A nanobody against an actinomycete LysM domain

We began with a nanobody modelled against a largely helical face of its target, a LysM peptidoglycan-binding domain-containing protein from Actinomycetes. Every structure and outcome here was computed, and none was measured in a laboratory.

The starting nanobody: QVQLQESGGGLVQPGGSLRLSCAASGFTSNVLVESWVRQAPGEGREWVSAISLFDGKTYYADSVKGRFTIARDNVKNTLYLLMDSLKSDDTAVYYCARLELIPEEGEVEIIWGQGTQVTVSS

The target: MATPRASDDEGVVVMPGDTLWSIAASRSGPFASDLDIALEWPKWYAANKTTIGEDPAVLHPGQVLKPPPRT

Here is the predicted structure of the unmutated complex.
Amino acid sequence: MATPRASDDEGVVVMPGDTLWSIAASRSGPFASDLDIALEWPKWYAANKTTIGEDPAVLHPGQVLKPPPRT
Amino acid sequence: QVQLQESGGGLVQPGGSLRLSCAASGFTSNVLVESWVRQAPGEGREWVSAISLFDGKTYYADSVKGRFTIARDNVKNTLYLLMDSLKSDDTAVYYCARLELIPEEGEVEIIWGQGTQVTVSS
């Protein structure tokens, strides 16, 4: 890696207890519904499948996840 | 490539019920989420419900919670939307949609059905 952060949102470092759900929720704004988050976390998984592997439920603290394209 | 075909729409009185079906012709190995989306005349599309295929959890827009149920038959590869206590503002074209993983691109692709009309009118 790892270029030092040019901005604090270029990647998300997985913290203990994080899930793709919680990470997507934290990046979806304060008014996001559960349905909004249910549609967002797959984009996080797709963007980070190489790092995460075959089970989207398994994250390890210290992994660095890139945000999906906003479009 | 998967093709999606909705059916089960029609005219129903307020308070009535309908069951929508979405038949898929492909495998589900790359499918992350299946969902229902509706579009009323002159309005944008509204996401109504979703089901996560890896754990079976279901999600609903606030406007339909307690009235609509999303369900999936894995054997028939068919998605359902059970609609109860229908109201006039549920009138819309209903589309099913799949969020599929594109592994080589690291992206999600949305595959849309053709839509089925639901009309709630007394």

Residues are numbered sequentially along each chain, with no antibody scheme. In the binder's CDR1, Leu32 lay against target Pro42 and Tyr45. In CDR2, Phe54 met target Trp41 and Pro56, while Tyr59 covered target Trp21, Asp34, Leu35 and Ala38. Framework Trp47 rested on target Leu35 and Leu39. From CDR3, Leu99 reached target Leu39, Leu101 met target Ala46 and Lys49, and Val108 leaned on target Pro42 and Lys43. This was our first working design.

The first trial, G106E, was expected to hurt. Gly106 in CDR3 had made a backbone-to-backbone hydrogen bond with target Ala47, and with glutamate there the nanobody could not be placed reliably. The acidic side chain may have suited this spot poorly, but there were no trustworthy new contacts to check.

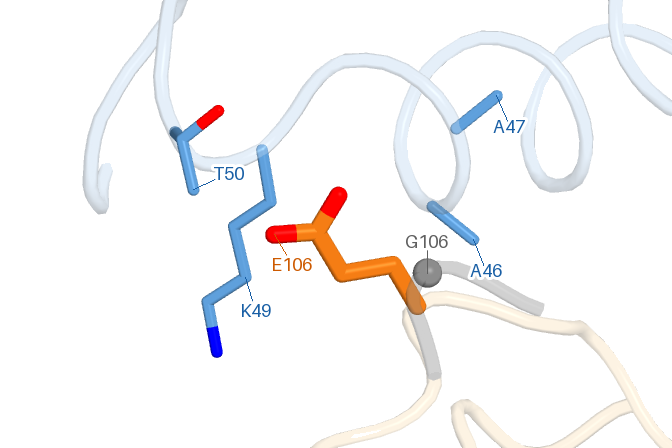
G106E near target Ala46, Ala47, Lys49 and Thr50, with the old side chain in gray, the new one in orange and target residues in blue. Throughout, dashed lines are the polar contacts of just the one model drawn; the discussion ignores those that don't recur across predictions.

Trial 2, S52T, was expected to make little difference. Ser52 in CDR2 only grazed target Trp41, whereas threonine, with its extra methyl group, settled against it. That added contact brought no clear gain, so serine stayed.

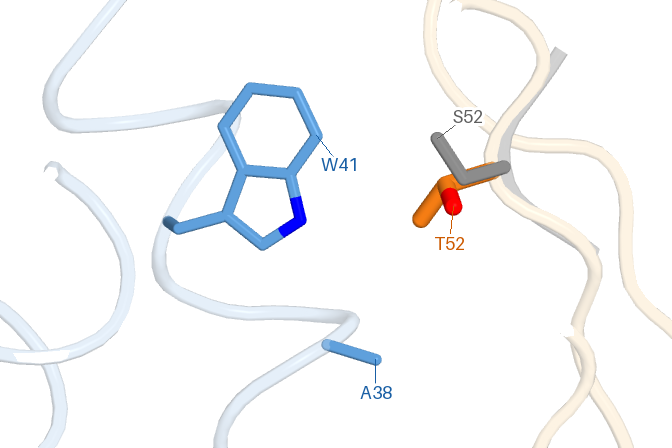
S52T beside target Ala38 and Trp41.

In trial 3, L32N was expected to hurt. The binder's leucine had offered a nonpolar surface to the rings of target Pro42 and Tyr45. Asparagine is similar in size but polar, probably a poor partner for that patch, and the predicted arrangement became uncertain.

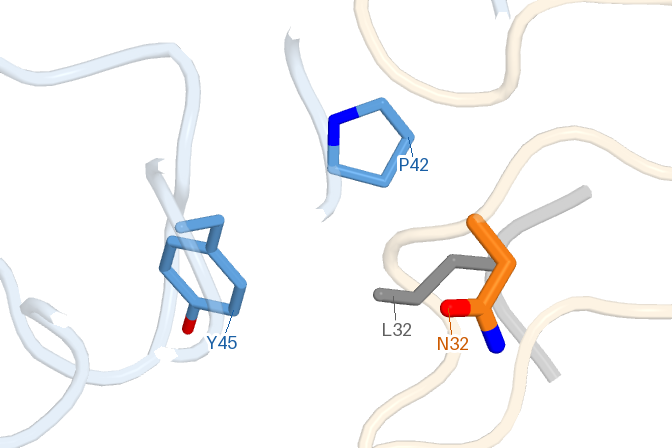
L32N with target Pro42 and Tyr45.

Trial 4 combined P103E+G106K in CDR3, a pair expected to hurt. Binder Pro103 had no consistent contact with the target, while Gly106 had its hydrogen bond to target Ala47. No dependable complex emerged, and this trial alone could not separate the two edits.

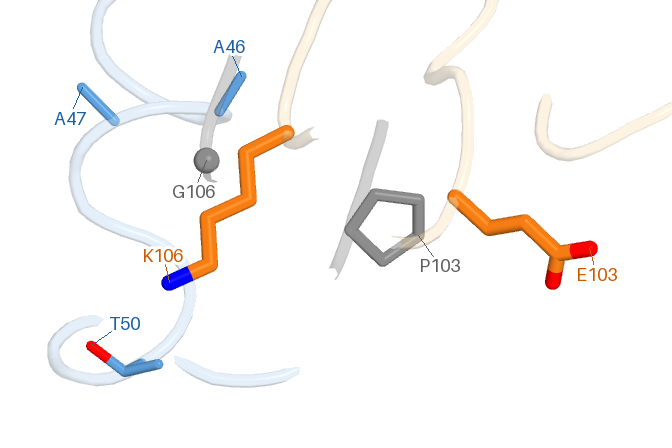
P103E+G106K, with target Ala46, Ala47 and Thr50.

G106K alone, in trial 5, was expected to be roughly neutral and was not kept. The lysine lay against target Ala47, exchanging the backbone hydrogen bond for packing. Glycine was therefore dispensable, which suggested that the previous loss came from P103E, alone or together with the lysine, in that version of the binder.

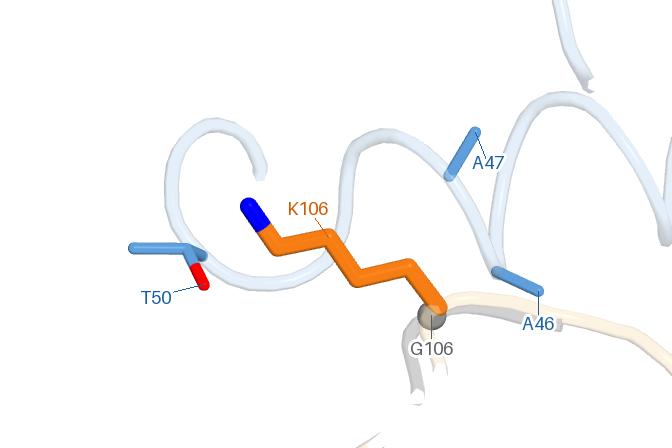
G106K beside target Ala46, Ala47 and Thr50.

Trial 6 brought L32F+Y59D, which was expected to hurt. One edit put a larger ring against target Pro42 and Tyr45, and the other replaced a broad aromatic contact with a negative charge near target Asp34. Crowding or charge repulsion might explain why the nanobody no longer found a clear position.

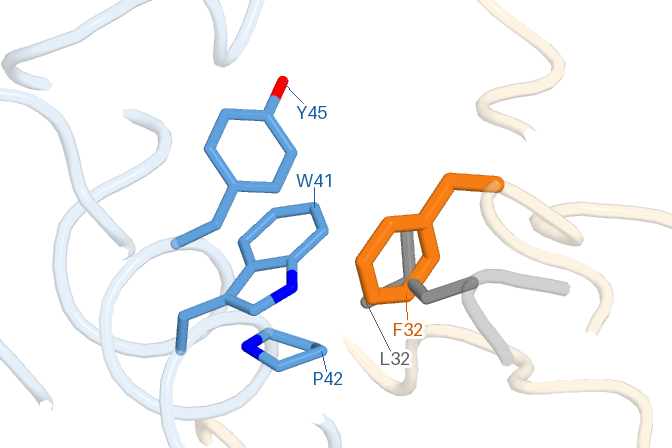
The L32F edit with target Trp41, Pro42 and Tyr45.

The edit in trial 7, A50F, was expected to hurt. Ala50 in CDR2 had just brushed target Leu35 and Leu39. Phenylalanine would match those leucines chemically, yet the modelled complex became unreliable, perhaps because there was too little room for a ring.

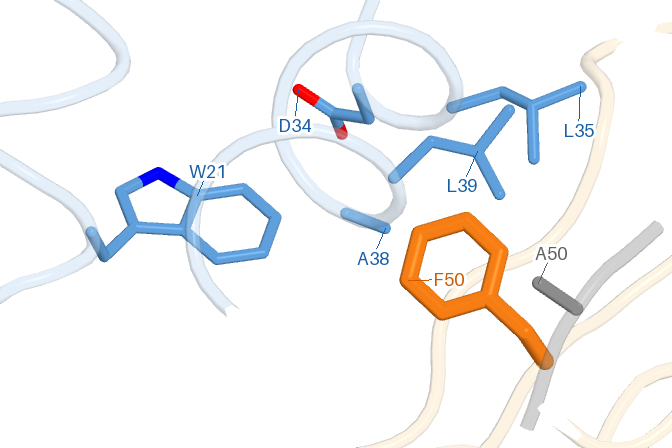
A50F among target Trp21, Asp34, Leu35, Ala38 and Leu39.

With A50K+Y59S, trial 8 was expected to hurt as well. It placed a long, charged side chain by the target's leucines and removed the binder ring that had covered target Trp21 and its neighbours. Either change could have accounted for the uncertain placement that followed.

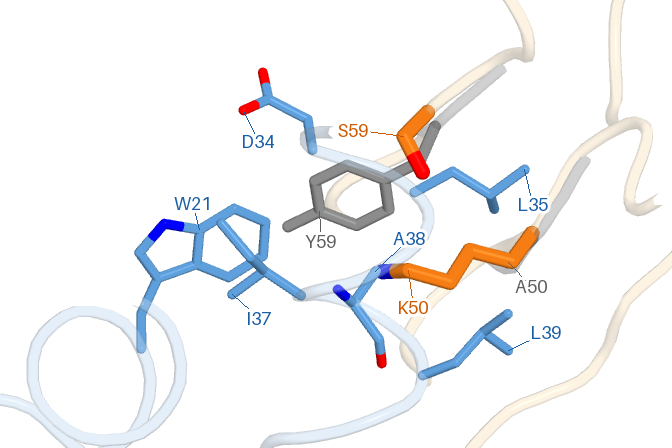
A50K+Y59S laid onto the earlier design's pose, near target Trp21, Asp34, Leu35, Ala38 and Leu39.

Trial 9, S52W, was expected to hurt. Serine's light touch on target Trp41 gave way to no convincing arrangement at all. Since threonine had been tolerated here, the bulk and rigidity of tryptophan were a plausible cause.

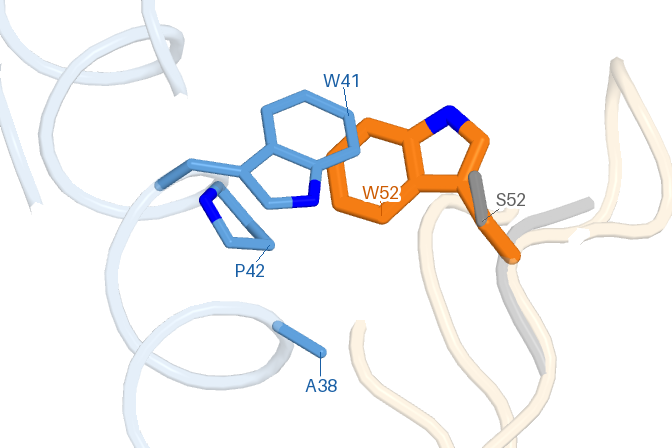
S52W laid onto the earlier design's pose, with target Ala38, Trp41 and Pro42.

In trial 10, A50W+Y59I was expected to hurt. Both binder positions had faced the target helix around Leu35, and the variant gave no reliable contacts to read. Neither edit was isolated, but every large replacement for Ala50 had now accompanied a loss. The working design was still the starting sequence.

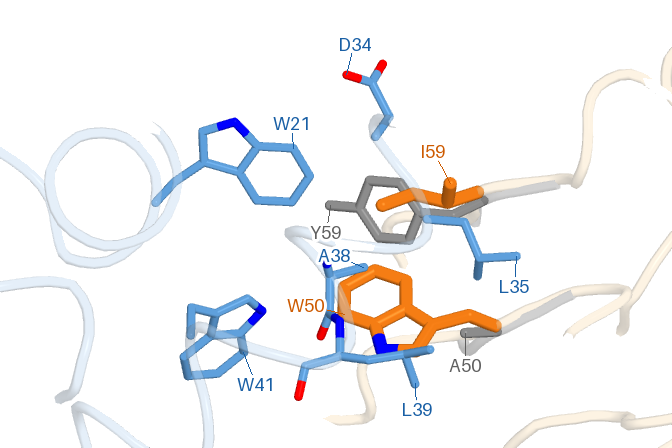
A50W+Y59I laid onto the earlier design's pose, near target Trp21, Leu35, Ala38, Leu39 and Trp41.

Trial 11 combined S52Q+G106K+E107T and was expected to help greatly. Where serine had scarcely reached, binder Gln52 both lay against target Trp41 and formed a hydrogen bond with it. Binder Val33 also came to rest on that tryptophan. In CDR3, Lys106 lacked the old backbone hydrogen bond and only skimmed target Ala46 and Ala47, while Thr107 touched target Ala46 as lightly as glutamate had.

The contacts pointed toward glutamine, whose flexible chain can carry a polar group into a narrow space. Still, removing the charge at binder position 107 could also have mattered, and the credit belonged to the set. All three edits entered the working design.

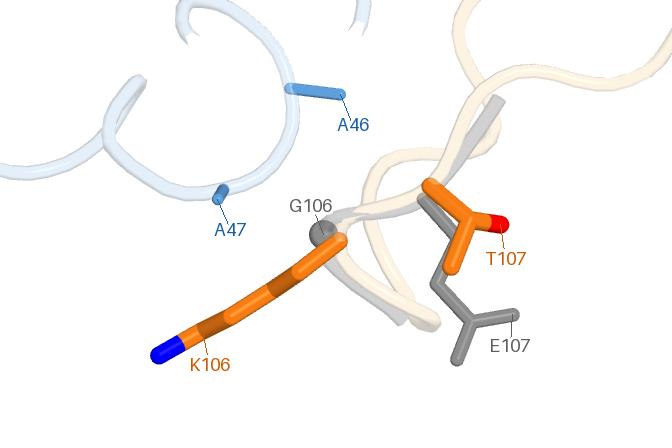
The G106K+E107T edits beside target Ala46 and Ala47.

V33T, in trial 12, was expected to hurt badly. Val33 in CDR1 had pressed against target Trp41, but threonine made only glancing contact with target Trp41 and Pro42. The two side chains have nearly the same shape, with a hydroxyl replacing a methyl, so this spot appeared to need a nonpolar surface. Valine stayed.

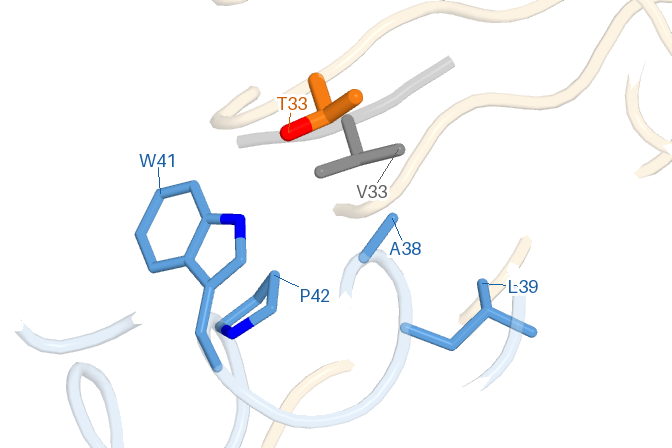
V33T with target Ala38, Leu39, Trp41 and Pro42.

Trial 13, L99I, was expected neither to help nor to hurt appreciably. In the working design, binder Leu99 met target Leu39 and Pro42, and isoleucine kept only the proline contact. A differently branched hydrophobic residue seemed acceptable, but the edit was not carried forward.

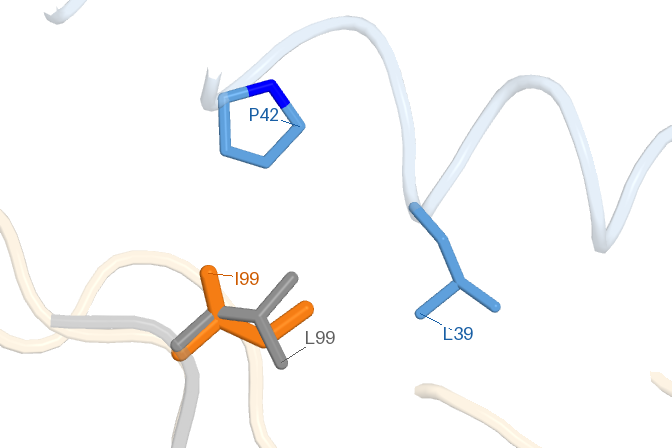
L99I beside target Leu39 and Pro42.

In trial 14, Y59A was expected to help. Alanine kept the tyrosine's contacts with target Asp34 and Leu35 and gave up those with Trp21 and Ala38. Elsewhere, binder Leu32 gained contact with target Trp41, binder Trp47 with target Leu35, and binder Lys57 with target Trp21. Removing the large ring may have let the surrounding surfaces settle together. This became the working design.

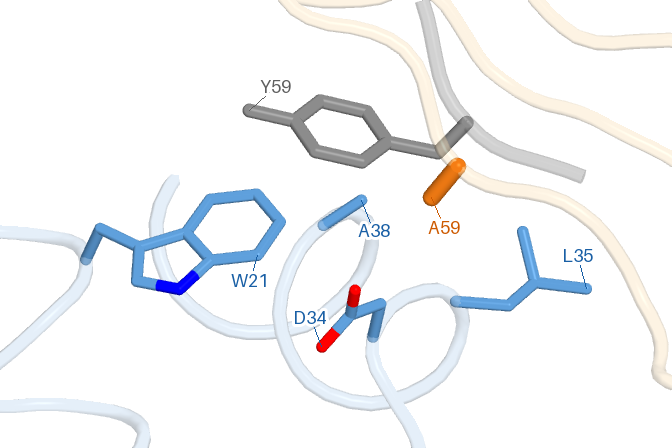
Y59A facing target Trp21, Asp34, Leu35 and Ala38.

Trial 15 paired A59I+P103E, and together they were expected to help. Binder Ile59 reached target Trp21 and Ala38 as well as Asp34 and Leu35, covering the tyrosine's old patch with a more compact side chain. Binder Glu103, unlike the proline, lay against target Lys49 and formed a salt bridge with it, although it also approached the like charge of target Glu54. Meanwhile, binder Leu32 lost its contact with target Trp41, and binder Leu101 lost one with target Tyr45.

Both edits joined the working design, with their separate contributions unknown. Each new residue had appeared earlier in a losing pair, so a poor combination had been no reason to rule out its members.

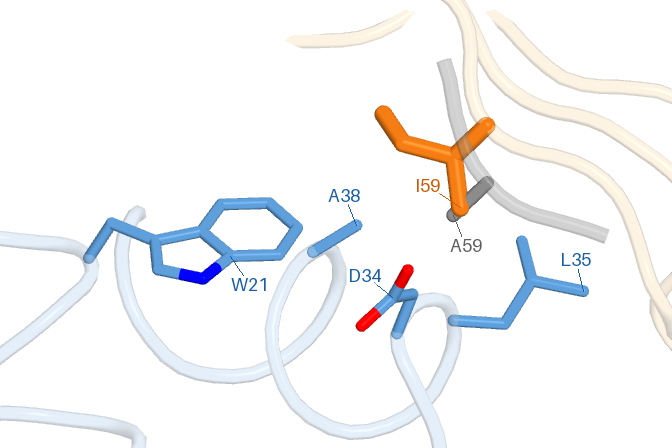
The A59I edit with target Trp21, Asp34, Leu35 and Ala38.

Trial 16, K106I, was expected to hurt. Binder Lys106 had lightly brushed target Ala46, Ala47 and Pro69, and isoleucine brushed only the alanines. Such faint contacts did not explain the loss. Lysine stayed.

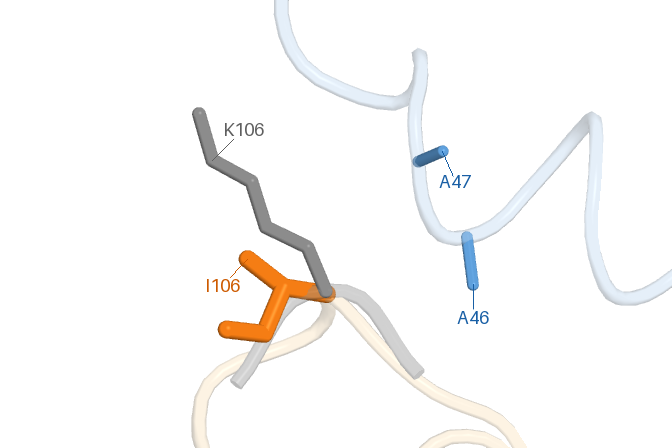
K106I beside target Ala46 and Ala47.

The best design overall was thus the one from trial 15, carrying S52Q+Y59I+P103E+G106K+E107T relative to the start. Together these edits were expected to help greatly, and the interface was predicted with confidence.

Its sequence: QVQLQESGGGLVQPGGSLRLSCAASGFTSNVLVESWVRQAPGEGREWVSAIQLFDGKTIYADSVKGRFTIARDNVKNTLYLLMDSLKSDDTAVYYCARLELIEEEKTVEIIWGQGTQVTVSS

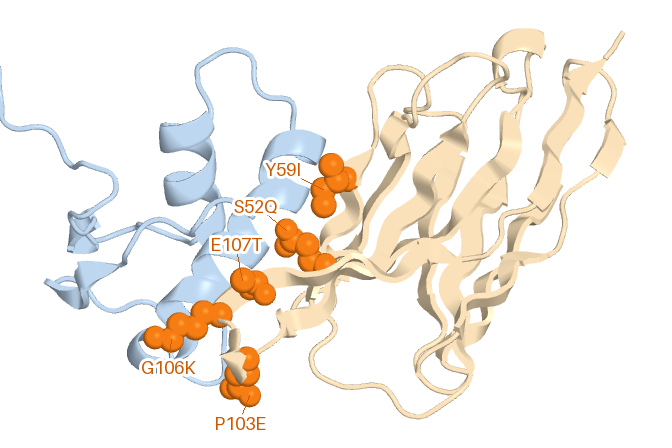
The whole final complex, with the target in pale blue, the binder in pale orange and the side chains that differ from the start as orange spheres.

So what did this target want from a binder? The predictions favored nonpolar cover along its helical face: binder Trp47 and Leu99 on target Leu39, binder Leu32 and Val108 around target Pro42, and binder Leu101 by target Ala46 and Lys49. Around target Trp41, they favored the binder's nonpolar Val33 and aromatic Phe54, joined by a hydrogen-bonding Gln52. At binder position 59, alanine did better than tyrosine, and isoleucine did better again when it arrived with a glutamate at 103 that paired with target Lys49. Both that glutamate and Gln52 were supported only in combination with other edits.

The predictions argued against polar replacements at binder positions 32 and 33, large side chains at 50, tryptophan at 52, and glutamate or isoleucine at 106, where glycine and lysine were both tolerated. Overall, they favored closely fitting hydrophobic side chains, with polar groups placed where the target offered them a partner.